Biochemist: This site on an SMI1/KNR4 family protein from Kineosporia puts acidic, glycine-rich loops beside hydrophobic side chains. How does an antibody Fv accommodate charge, exposed backbone and oily surface together?

The target is MSPTSSAEWQQFLTEFSARRPYAPEWGAQPPNQEWHGREPATEAELSAAEQRLGTDLPPDLRNFLACSNGWQNLDELYGLHSAAELRWVNDPQHDLLDVWSSFEEIIEVISGCLIVLDDGSGVYGLLRPNEQPKPNQQAYSWAAGDGEDPVPYPSFSAMVTALAEGAHQPAGSGRPSS

The starting binder is VH: QVQLQESGPGLVAPSQSLSITCTVSGFSLTSKAVNWVRQPPGKGLEWLGMITRRGKTAYNSALKSRLSISKDNSKSQVFLKMNSLHTDDTARYYCARLESYHFDYWGQGTTVTVSS VL: DIVLTQSPASLSASVGETVTITCRASGNIYKHLAWYQQKQGKSPQLLVYYASNLADGVPSRFSGSGSGTQYSLKINSLQPDDFGSYYCQHSNGRRTTFGGGTKLEIK

In silico complex, binder last:
Amino acid sequence: MSPTSSAEWQQFLTEFSARRPYAPEWGAQPPNQEWHGREPATEAELSAAEQRLGTDLPPDLRNFLACSNGWQNLDELYGLHSAAELRWVNDPQHDLLDVWSSFEEIIEVISGCLIVLDDGSGVYGLLRPNEQPKPNQQAYSWAAGDGEDPVPYPSFSAMVTALAEGAHQPAGSGRPSS
Amino acid sequence: QVQLQESGPGLVAPSQSLSITCTVSGFSLTSKAVNWVRQPPGKGLEWLGMITRRGKTAYNSALKSRLSISKDNSKSQVFLKMNSLHTDDTARYYCARLESYHFDYWGQGTTVTVSS
Amino acid sequence: DIVLTQSPASLSASVGETVTITCRASGNIYKHLAWYQQKQGKSPQLLVYYASNLADGVPSRFSGSGSGTQYSLKINSLQPDDFGSYYCQHSNGRRTTFGGGTKLEIK
Repeated sequence: MSPTSSAEWQQFLTEFSARRPYAPEWGAQPPNQEWHGREPATEAELSAAEQRLGTDLPPDLRNFLACSNGWQNLDELYGLHSAAELRWVNDPQHDLLDVWSSFEEIIEVISGCLIVLDDGSGVYGLLRPNEQPKPNQQAYSWAAGDGEDPVPYPSFSAMVTALAEGAHQPAGSGRPSS
Repeated sequence: QVQLQESGPGLVAPSQSLSITCTVSGFSLTSKAVNWVRQPPGKGLEWLGMITRRGKTAYNSALKSRLSISKDNSKSQVFLKMNSLHTDDTARYYCARLESYHFDYWGQGTTVTVSS
Repeated sequence: DIVLTQSPASLSASVGETVTITCRASGNIYKHLAWYQQKQGKSPQLLVYYASNLADGVPSRFSGSGSGTQYSLKINSLQPDDFGSYYCQHSNGRRTTFGGGTKLEIK
């Protein structure tokens, strides 16, 4: 089930947390055995992100952030951005367009996306908040550091559900330290 | 235990084609990409190209017209072919596994000499 | 494509000294830079990835640093086993380039 409402997200993330060790990013807080997410984003934080980005956030992303303002537990959802961390792919602080400029098909896909996940080791989650070039390709997971093409999903919640099932967790992969 | 091993012809005449096989073990070619790198005697490392786990390829721009990389996932083999050989193609040829923007495992390499 | 300029091309140093090798990228590579050691007649071996992370089994006297376009490999307390060639490398996941190499000779 792909969560979209706040209640669905709360249930999904609580069940996800229960099946995994509490392992927050380095510099860890005391354990929270029942909830591995972050504090909910406030409406002010969500509105500030939408104003900064010049777009409304899709409801499933917006409701996720209202349950957990990003995800920093060292699990399959590690690196999901907070509202403040959301950026366009073409933001000058993220040179993905320049790095991939020789791959026209990839540039076409990733242009016009927000970066909604960055795990620090070459995996990105991307989301088109606006017009989609094809139906059911609103979000992508992208193991760029492994040289892969972006993998499409119909929504942010579908992408997150696939990640939670291990879509880009290759056997023996280490987590980055930086 | 992850291993990569190259095998190639050793000596090849100019204008002929080179074929090298990289046999991998300890991981699946459906989970990791493999890159080809060469090193002429006494010189540095030169990247040749790569094949992703899903079969996409990329090549060194200067050599692209002469290179072809393919694989057989069921045999755990990656293939490098280079056409129209020159004596300047004499080198040790390596395959290496890509992991998050770097090469964590390398084969021992195989030396190919292009000479009449 | 990214060009990596590695310096010095060769370096002589005594056991116990500290040496630094540099790698300059033609554009921002966002710490996607690795360092390899290659001993004579052997395959390259990974020392450092993501600019500063030591690969498993690499002694702590090796350290990498840098960001943007400027990167360094430092070897403290040089040992006889450290001589050989060193290469920096950038990859965007699909295309790769290497620095020209640094030959480290022990006096």

Structural biologist: Every structure and binding outcome here is computed, not measured. H: and L: mark the binder's heavy and light chains, each numbered sequentially; unprefixed residues are the target's. We compare each candidate with the working design, the best so far.

Biochemist: H:L98 packs on D146. L:R94 contacts W100, F103 and G147 and salt-bridges D149. Would H:L98D/L:R94D be a gain or a loss?

Structural biologist: A large predicted loss, with no reliable pose. Both new carboxylates probably face repulsion from the acidic loop.

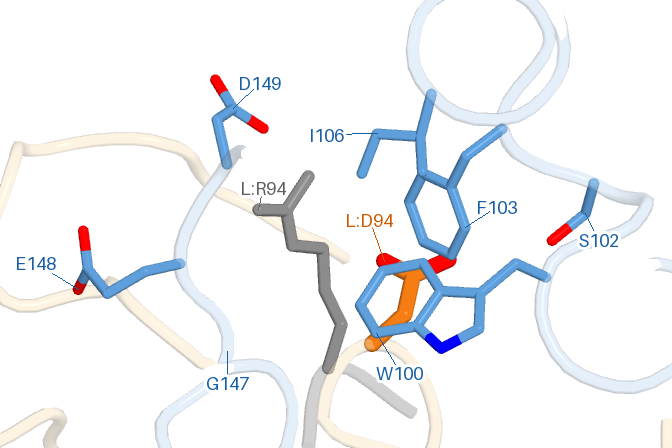
L:R94D overlaid on the earlier pose near W100, F103 and D149, with the old side chain gray, the new orange and target residues blue. Here and below, any dashes link polar atoms that lie close in one sampled model; the text goes by what most predictions agree on, which may be fewer bonds.

Biochemist: H:R53 bonds with E148 and H168, while H:Y101 lies against G122, A144 and G145. Should I order H:R53S/H:Y101T?

Structural biologist: No, predicted binding drops sharply. The placement is uncertain, but these small side chains plausibly sacrifice a salt bridge and broad packing.

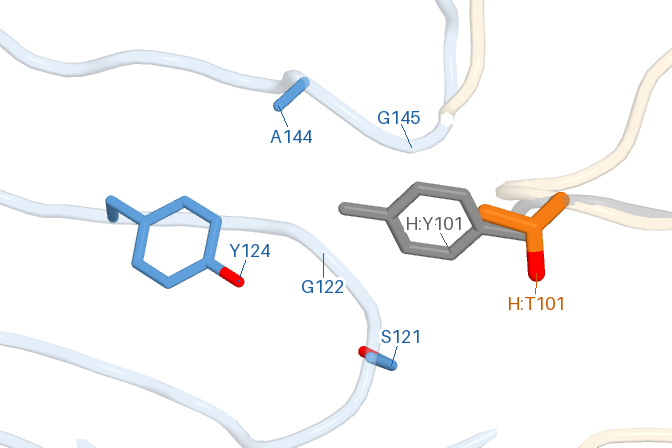
H:Y101T overlaid on the earlier pose near G122, A144 and G145.

Biochemist: H:E99 sits near the like-charged D146, and H:S100 hydrogen-bonds to S121 and D146. Does H:E99R/H:S100L at least match the working design?

Structural biologist: It is predicted to fall short. No dependable pose emerges, though losing serine's hydroxyl may outweigh any relief of repulsion.

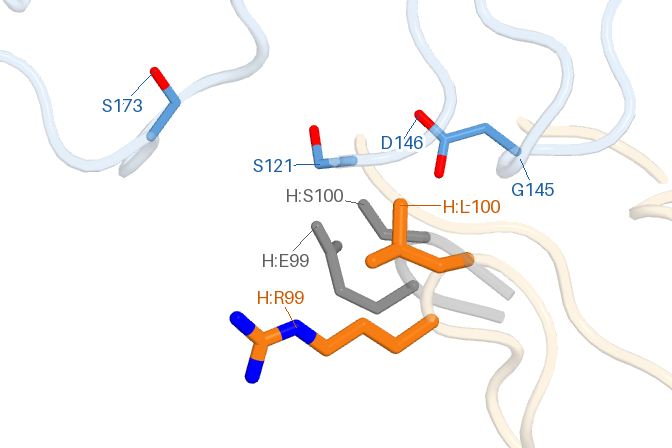
H:E99R/H:S100L near S121, G145 and D146.

Biochemist: L:Y30 rests on D95. Keep or toss H:E99D/L:Y30K/L:R94W, which also alters the acid near D146 and the arginine pairing with D149?

Structural biologist: Toss; modelled binding worsens. The contacts are unresolved, but tryptophan cannot replace that salt bridge.

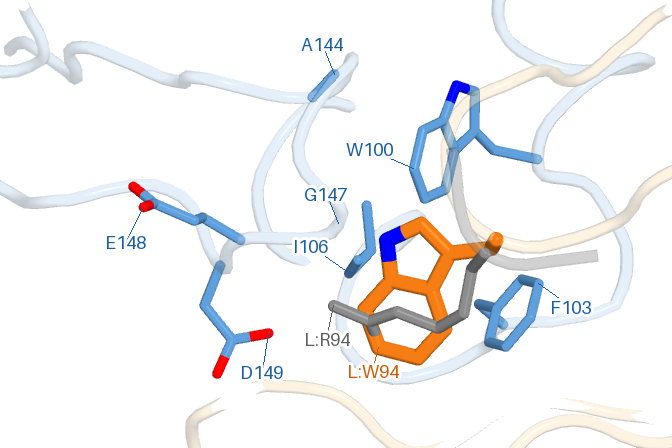
L:R94W near W100, F103 and D149.

Biochemist: L:Y50 grazes G120, and L:G93 shares a backbone hydrogen bond with G147. How would L:Y50T/L:G93M/L:R94F change engagement?

Structural biologist: It weakens greatly in the prediction, leaving no trustworthy pose. Methionine may crowd the backbone contact, while phenylalanine forfeits arginine's charge.

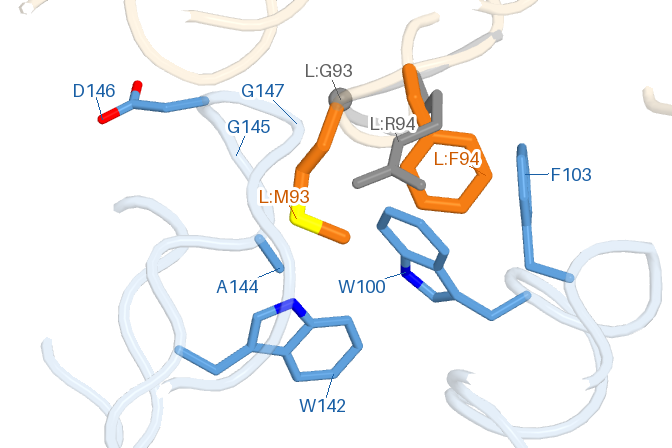
L:G93M/L:R94F overlaid on the earlier pose near W100, F103 and G147.

Biochemist: H:T52 packs on G147, and L:Y30 on D95. Is H:T52N/L:Y30L a gain or a loss?

Structural biologist: A large predicted gain, giving a new working design. H:N52 hydrogen-bonds to the G147 backbone and E148, while L:L30 nestles against H94, L96 and V99. An amide on a polar loop and leucine on a mostly oily patch could both help, despite H:R53 losing its backbone bond to E148 and L:N92 its packing on V99.

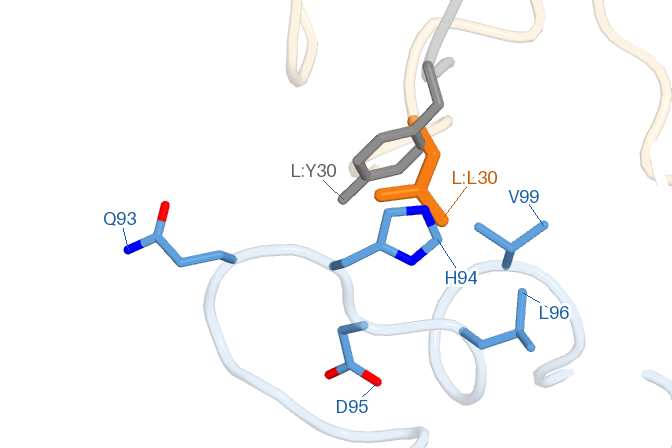
L:Y30L near H94, L96 and V99.

Biochemist: H:L98F/L:R94N changes the leucine on D146 and the arginine spanning W100 to D149. Is it worth ordering?

Structural biologist: No, computed binding is far worse. Without a credible pose, I can only suspect that asparagine lacks the reach and charge, or phenylalanine is too bulky.

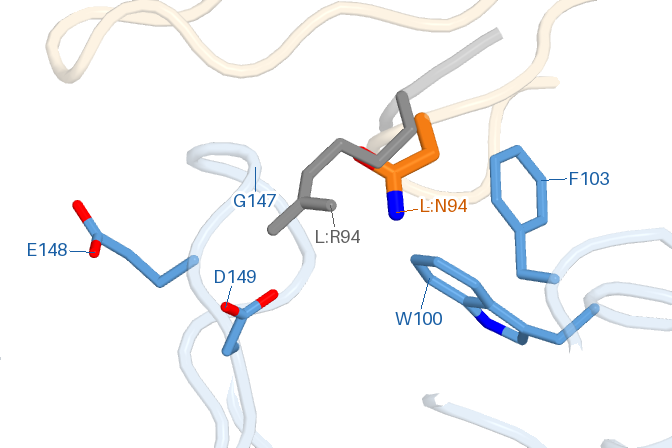
L:R94N near W100, F103 and D149.

Biochemist: L:K31 has no stable contact, and L:R95 leans on F103. Does L:K31N/L:R95L clear the working design's bar?

Structural biologist: Yes, it is predicted to surpass it, and both edits carry forward. L:N31 stays uninvolved, while L:L95 still packs on F103. Leucine probably suits that ring without putting charge against it, though neither edit is isolated.

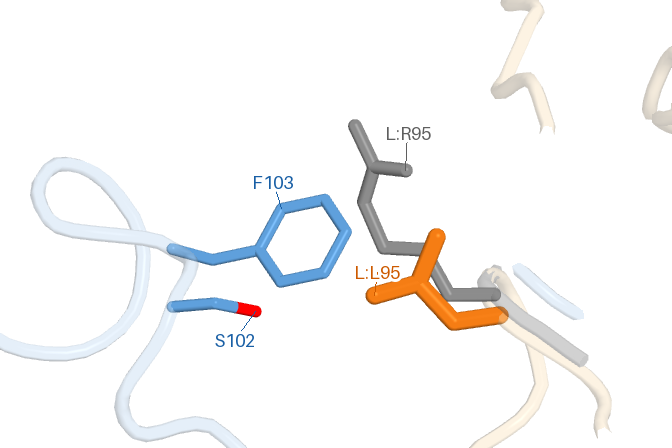
L:R95L near S102 and F103.

Biochemist: H:E99 still neighbors D146, L:N28 brushes V99, and L:H32 grazes Y124. Keep or toss H:E99R/L:N28V/L:H32F?

Structural biologist: Either; predicted binding is about the same, so the working design stands. L:F32 packs on V99, but L:V28 only skims it, and H:R99 approaches D146 without a salt bridge. These additions seem too peripheral to matter.

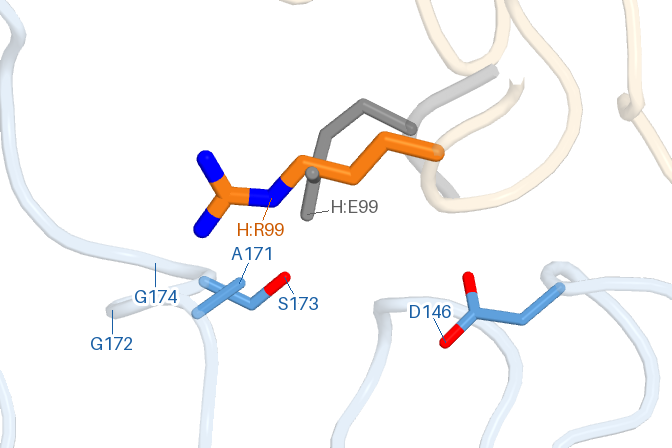
H:E99R near D146 and A171.

Biochemist: H:H102 has no lasting contact, while L:H32 and L:Y50 just reach Y124 and G120. How would H:H102R/L:H32L/L:Y50T affect engagement?

Structural biologist: Modelled engagement strengthens, and this becomes the working design. L:L32 brushes V99, and the other two make no persistent contact, so the contacts don't explain the gain.

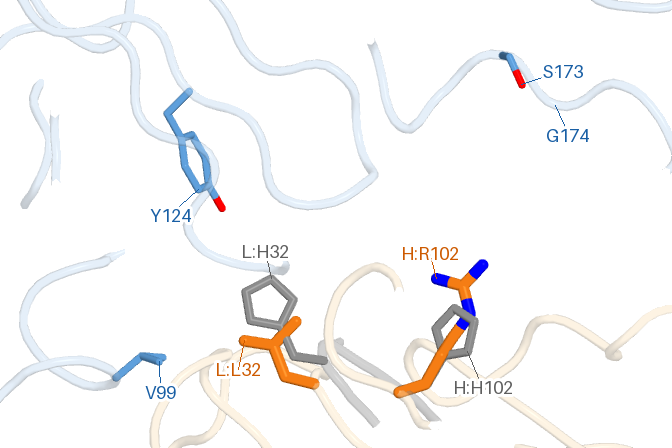
H:H102R/L:H32L with V99, Y124 and S173.

Biochemist: H:N52 bonds to the G147 backbone, and H:R54 salt-bridges E148. Would H:N52R/H:R54P gain or lose?

Structural biologist: It loses, by prediction. H:R52 keeps the G147 bond and pairs with D149, and H:S100 adds a backbone bond to G145. But proline gives up the E148 bridge and may distort the binder's loop.

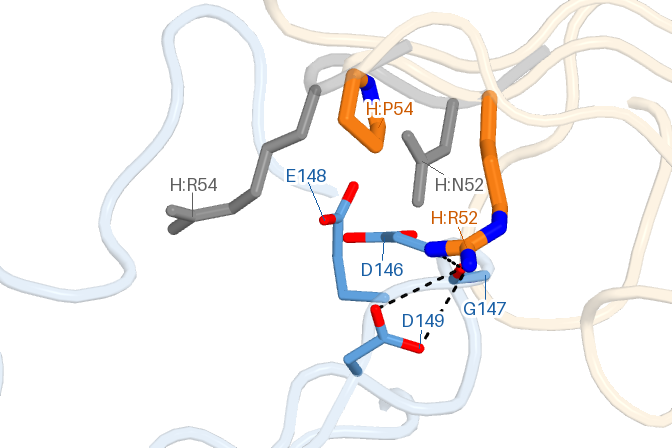
H:N52R/H:R54P near G147, E148 and D149.

Biochemist: H:N52 holds G147, H:S100 bonds to S121 and D146, and L:G93 skims A144 through G147. Should I order H:N52A/H:S100R/L:G93H?

Structural biologist: No, expected binding falls steeply. H:R100 salt-bridges D119 and D146, and L:H93 packs on F103 and I106. However, alanine drops the G147 bond, the pose shifts, and L:R94 leaves W100 and F103. The added bulk may displace more useful contacts.

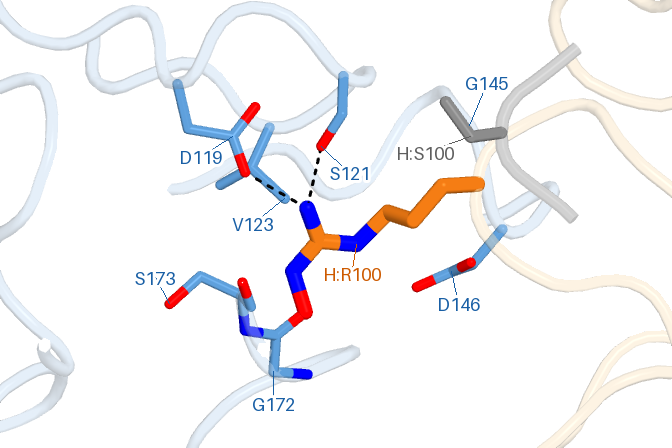
H:S100R near D119, S121 and D146.

Biochemist: With H:N52 on G147 and L:L95 on F103, is H:N52G/L:L95F at least as good?

Structural biologist: No, it falls short in the model. L:F95 still packs on F103, but glycine loses the G147 bond. The H:R53 bridge to E148 and H:S100 bond to D146 also go, suggesting a loosened grip despite new contacts elsewhere.

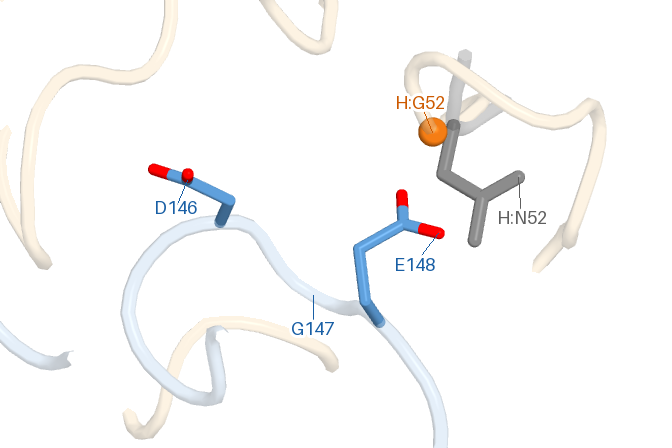
H:N52G near D146, G147 and E148.

Biochemist: H:L98 packs on D146, L:N28 grazes D98 and V99, and L:G93 skirts the G147 loop. Keep or toss H:L98T/L:N28R/L:G93V?

Structural biologist: Toss; predicted binding is much worse. L:R28 salt-bridges D95 and L:V93 presses on G145 and G147, but D146 loses its leucine packing and its bond from H:S100. Valine may wedge the loop away.

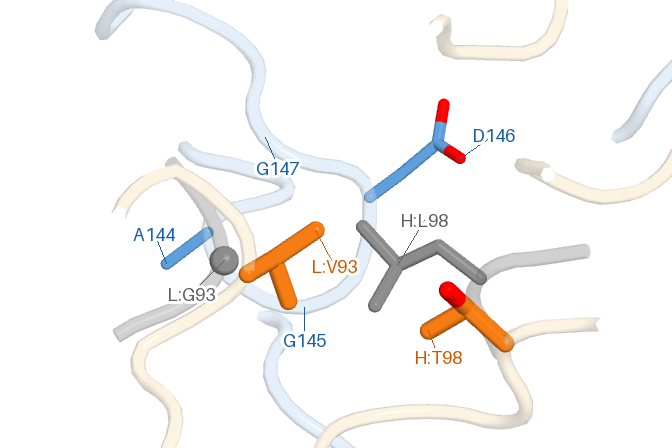
H:L98T/L:G93V near G145, D146 and G147.

Biochemist: How would H:N52A/H:S100T change engagement, given those residues' bonds to G147, S121 and D146?

Structural biologist: It weakens in the prediction. Threonine retains S121 but loses the D146 bond, alanine cannot bond to G147, and H:R53 switches its salt bridge from E148 to D146. The missing hydrogen bonds probably matter.

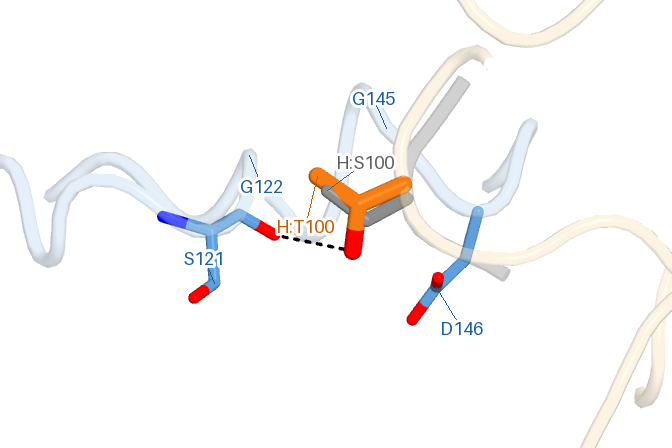
H:S100T near S121, G145 and D146.

Biochemist: H:R53 salt-bridges E148, while H:K56 and L:R94 pair with D149. Is H:R53H/H:K56G/L:R94F a gain or a loss?

Structural biologist: A large computed loss. H:H53 still packs on E148, and L:F94 on W100 and F103, but H:G56 loses contact. All those bridges vanish, along with H:R54's, so packing apparently cannot replace charge pairing.

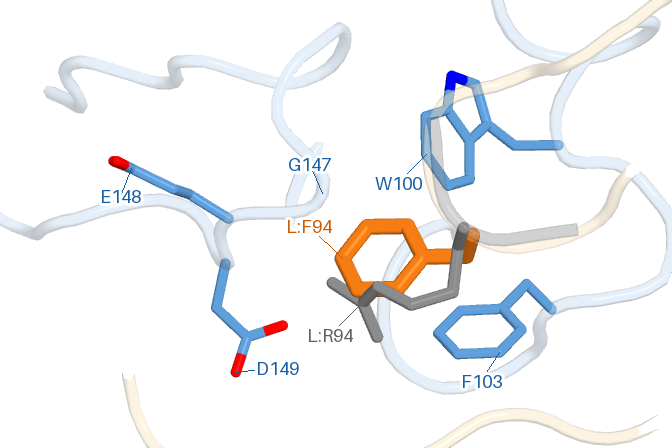
L:R94F near W100, F103, E148 and D149.

Biochemist: Which design comes out best?

Structural biologist: The one carrying H:T52N/H:H102R/L:Y30L/L:K31N/L:H32L/L:Y50T/L:R95L. It is predicted to bind far better than the start, with a confidently modelled interface.

Its sequence is VH: QVQLQESGPGLVAPSQSLSITCTVSGFSLTSKAVNWVRQPPGKGLEWLGMINRRGKTAYNSALKSRLSISKDNSKSQVFLKMNSLHTDDTARYYCARLESYRFDYWGQGTTVTVSS VL: DIVLTQSPASLSASVGETVTITCRASGNILNLLAWYQQKQGKSPQLLVYTASNLADGVPSRFSGSGSGTQYSLKINSLQPDDFGSYYCQHSNGRLTTFGGGTKLEIK

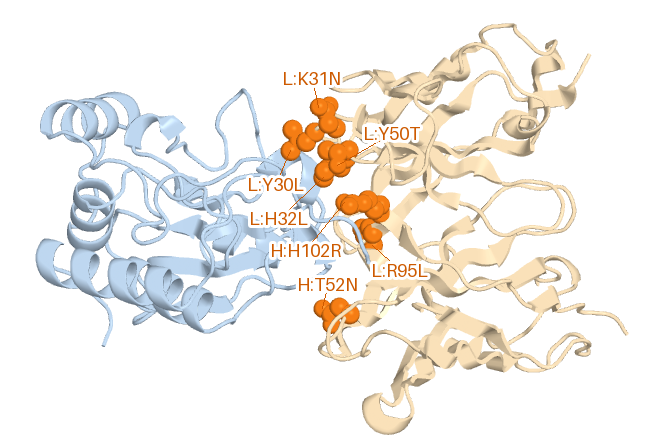
The final complex, with the target pale blue, the binder pale orange and side chains differing from the start as orange spheres.

Biochemist: So what does this target want?

Structural biologist: The predictions favor positive charge around E148 and D149, from H:R53, H:R54, H:K56 and especially L:R94, which also packs on W100 and F103. Every candidate replacing L:R94 fares worse, though always with other edits.

Exposed backbone appears to suit compact polar partners: H:N52 at G147, H:S100 at S121 and L:N92 at V99. H:Y101 lies along G122, A144 and G145. Leucines suit L:30 against L96 and V99, L:95 against F103, and H:98 beside D146.

The models argue against adding acids near the acidic loop, enlarging L:G93 or H:S100, or trading established hydrogen bonds for new salt bridges. Because the edits come in groups, each single-position preference remains an inference.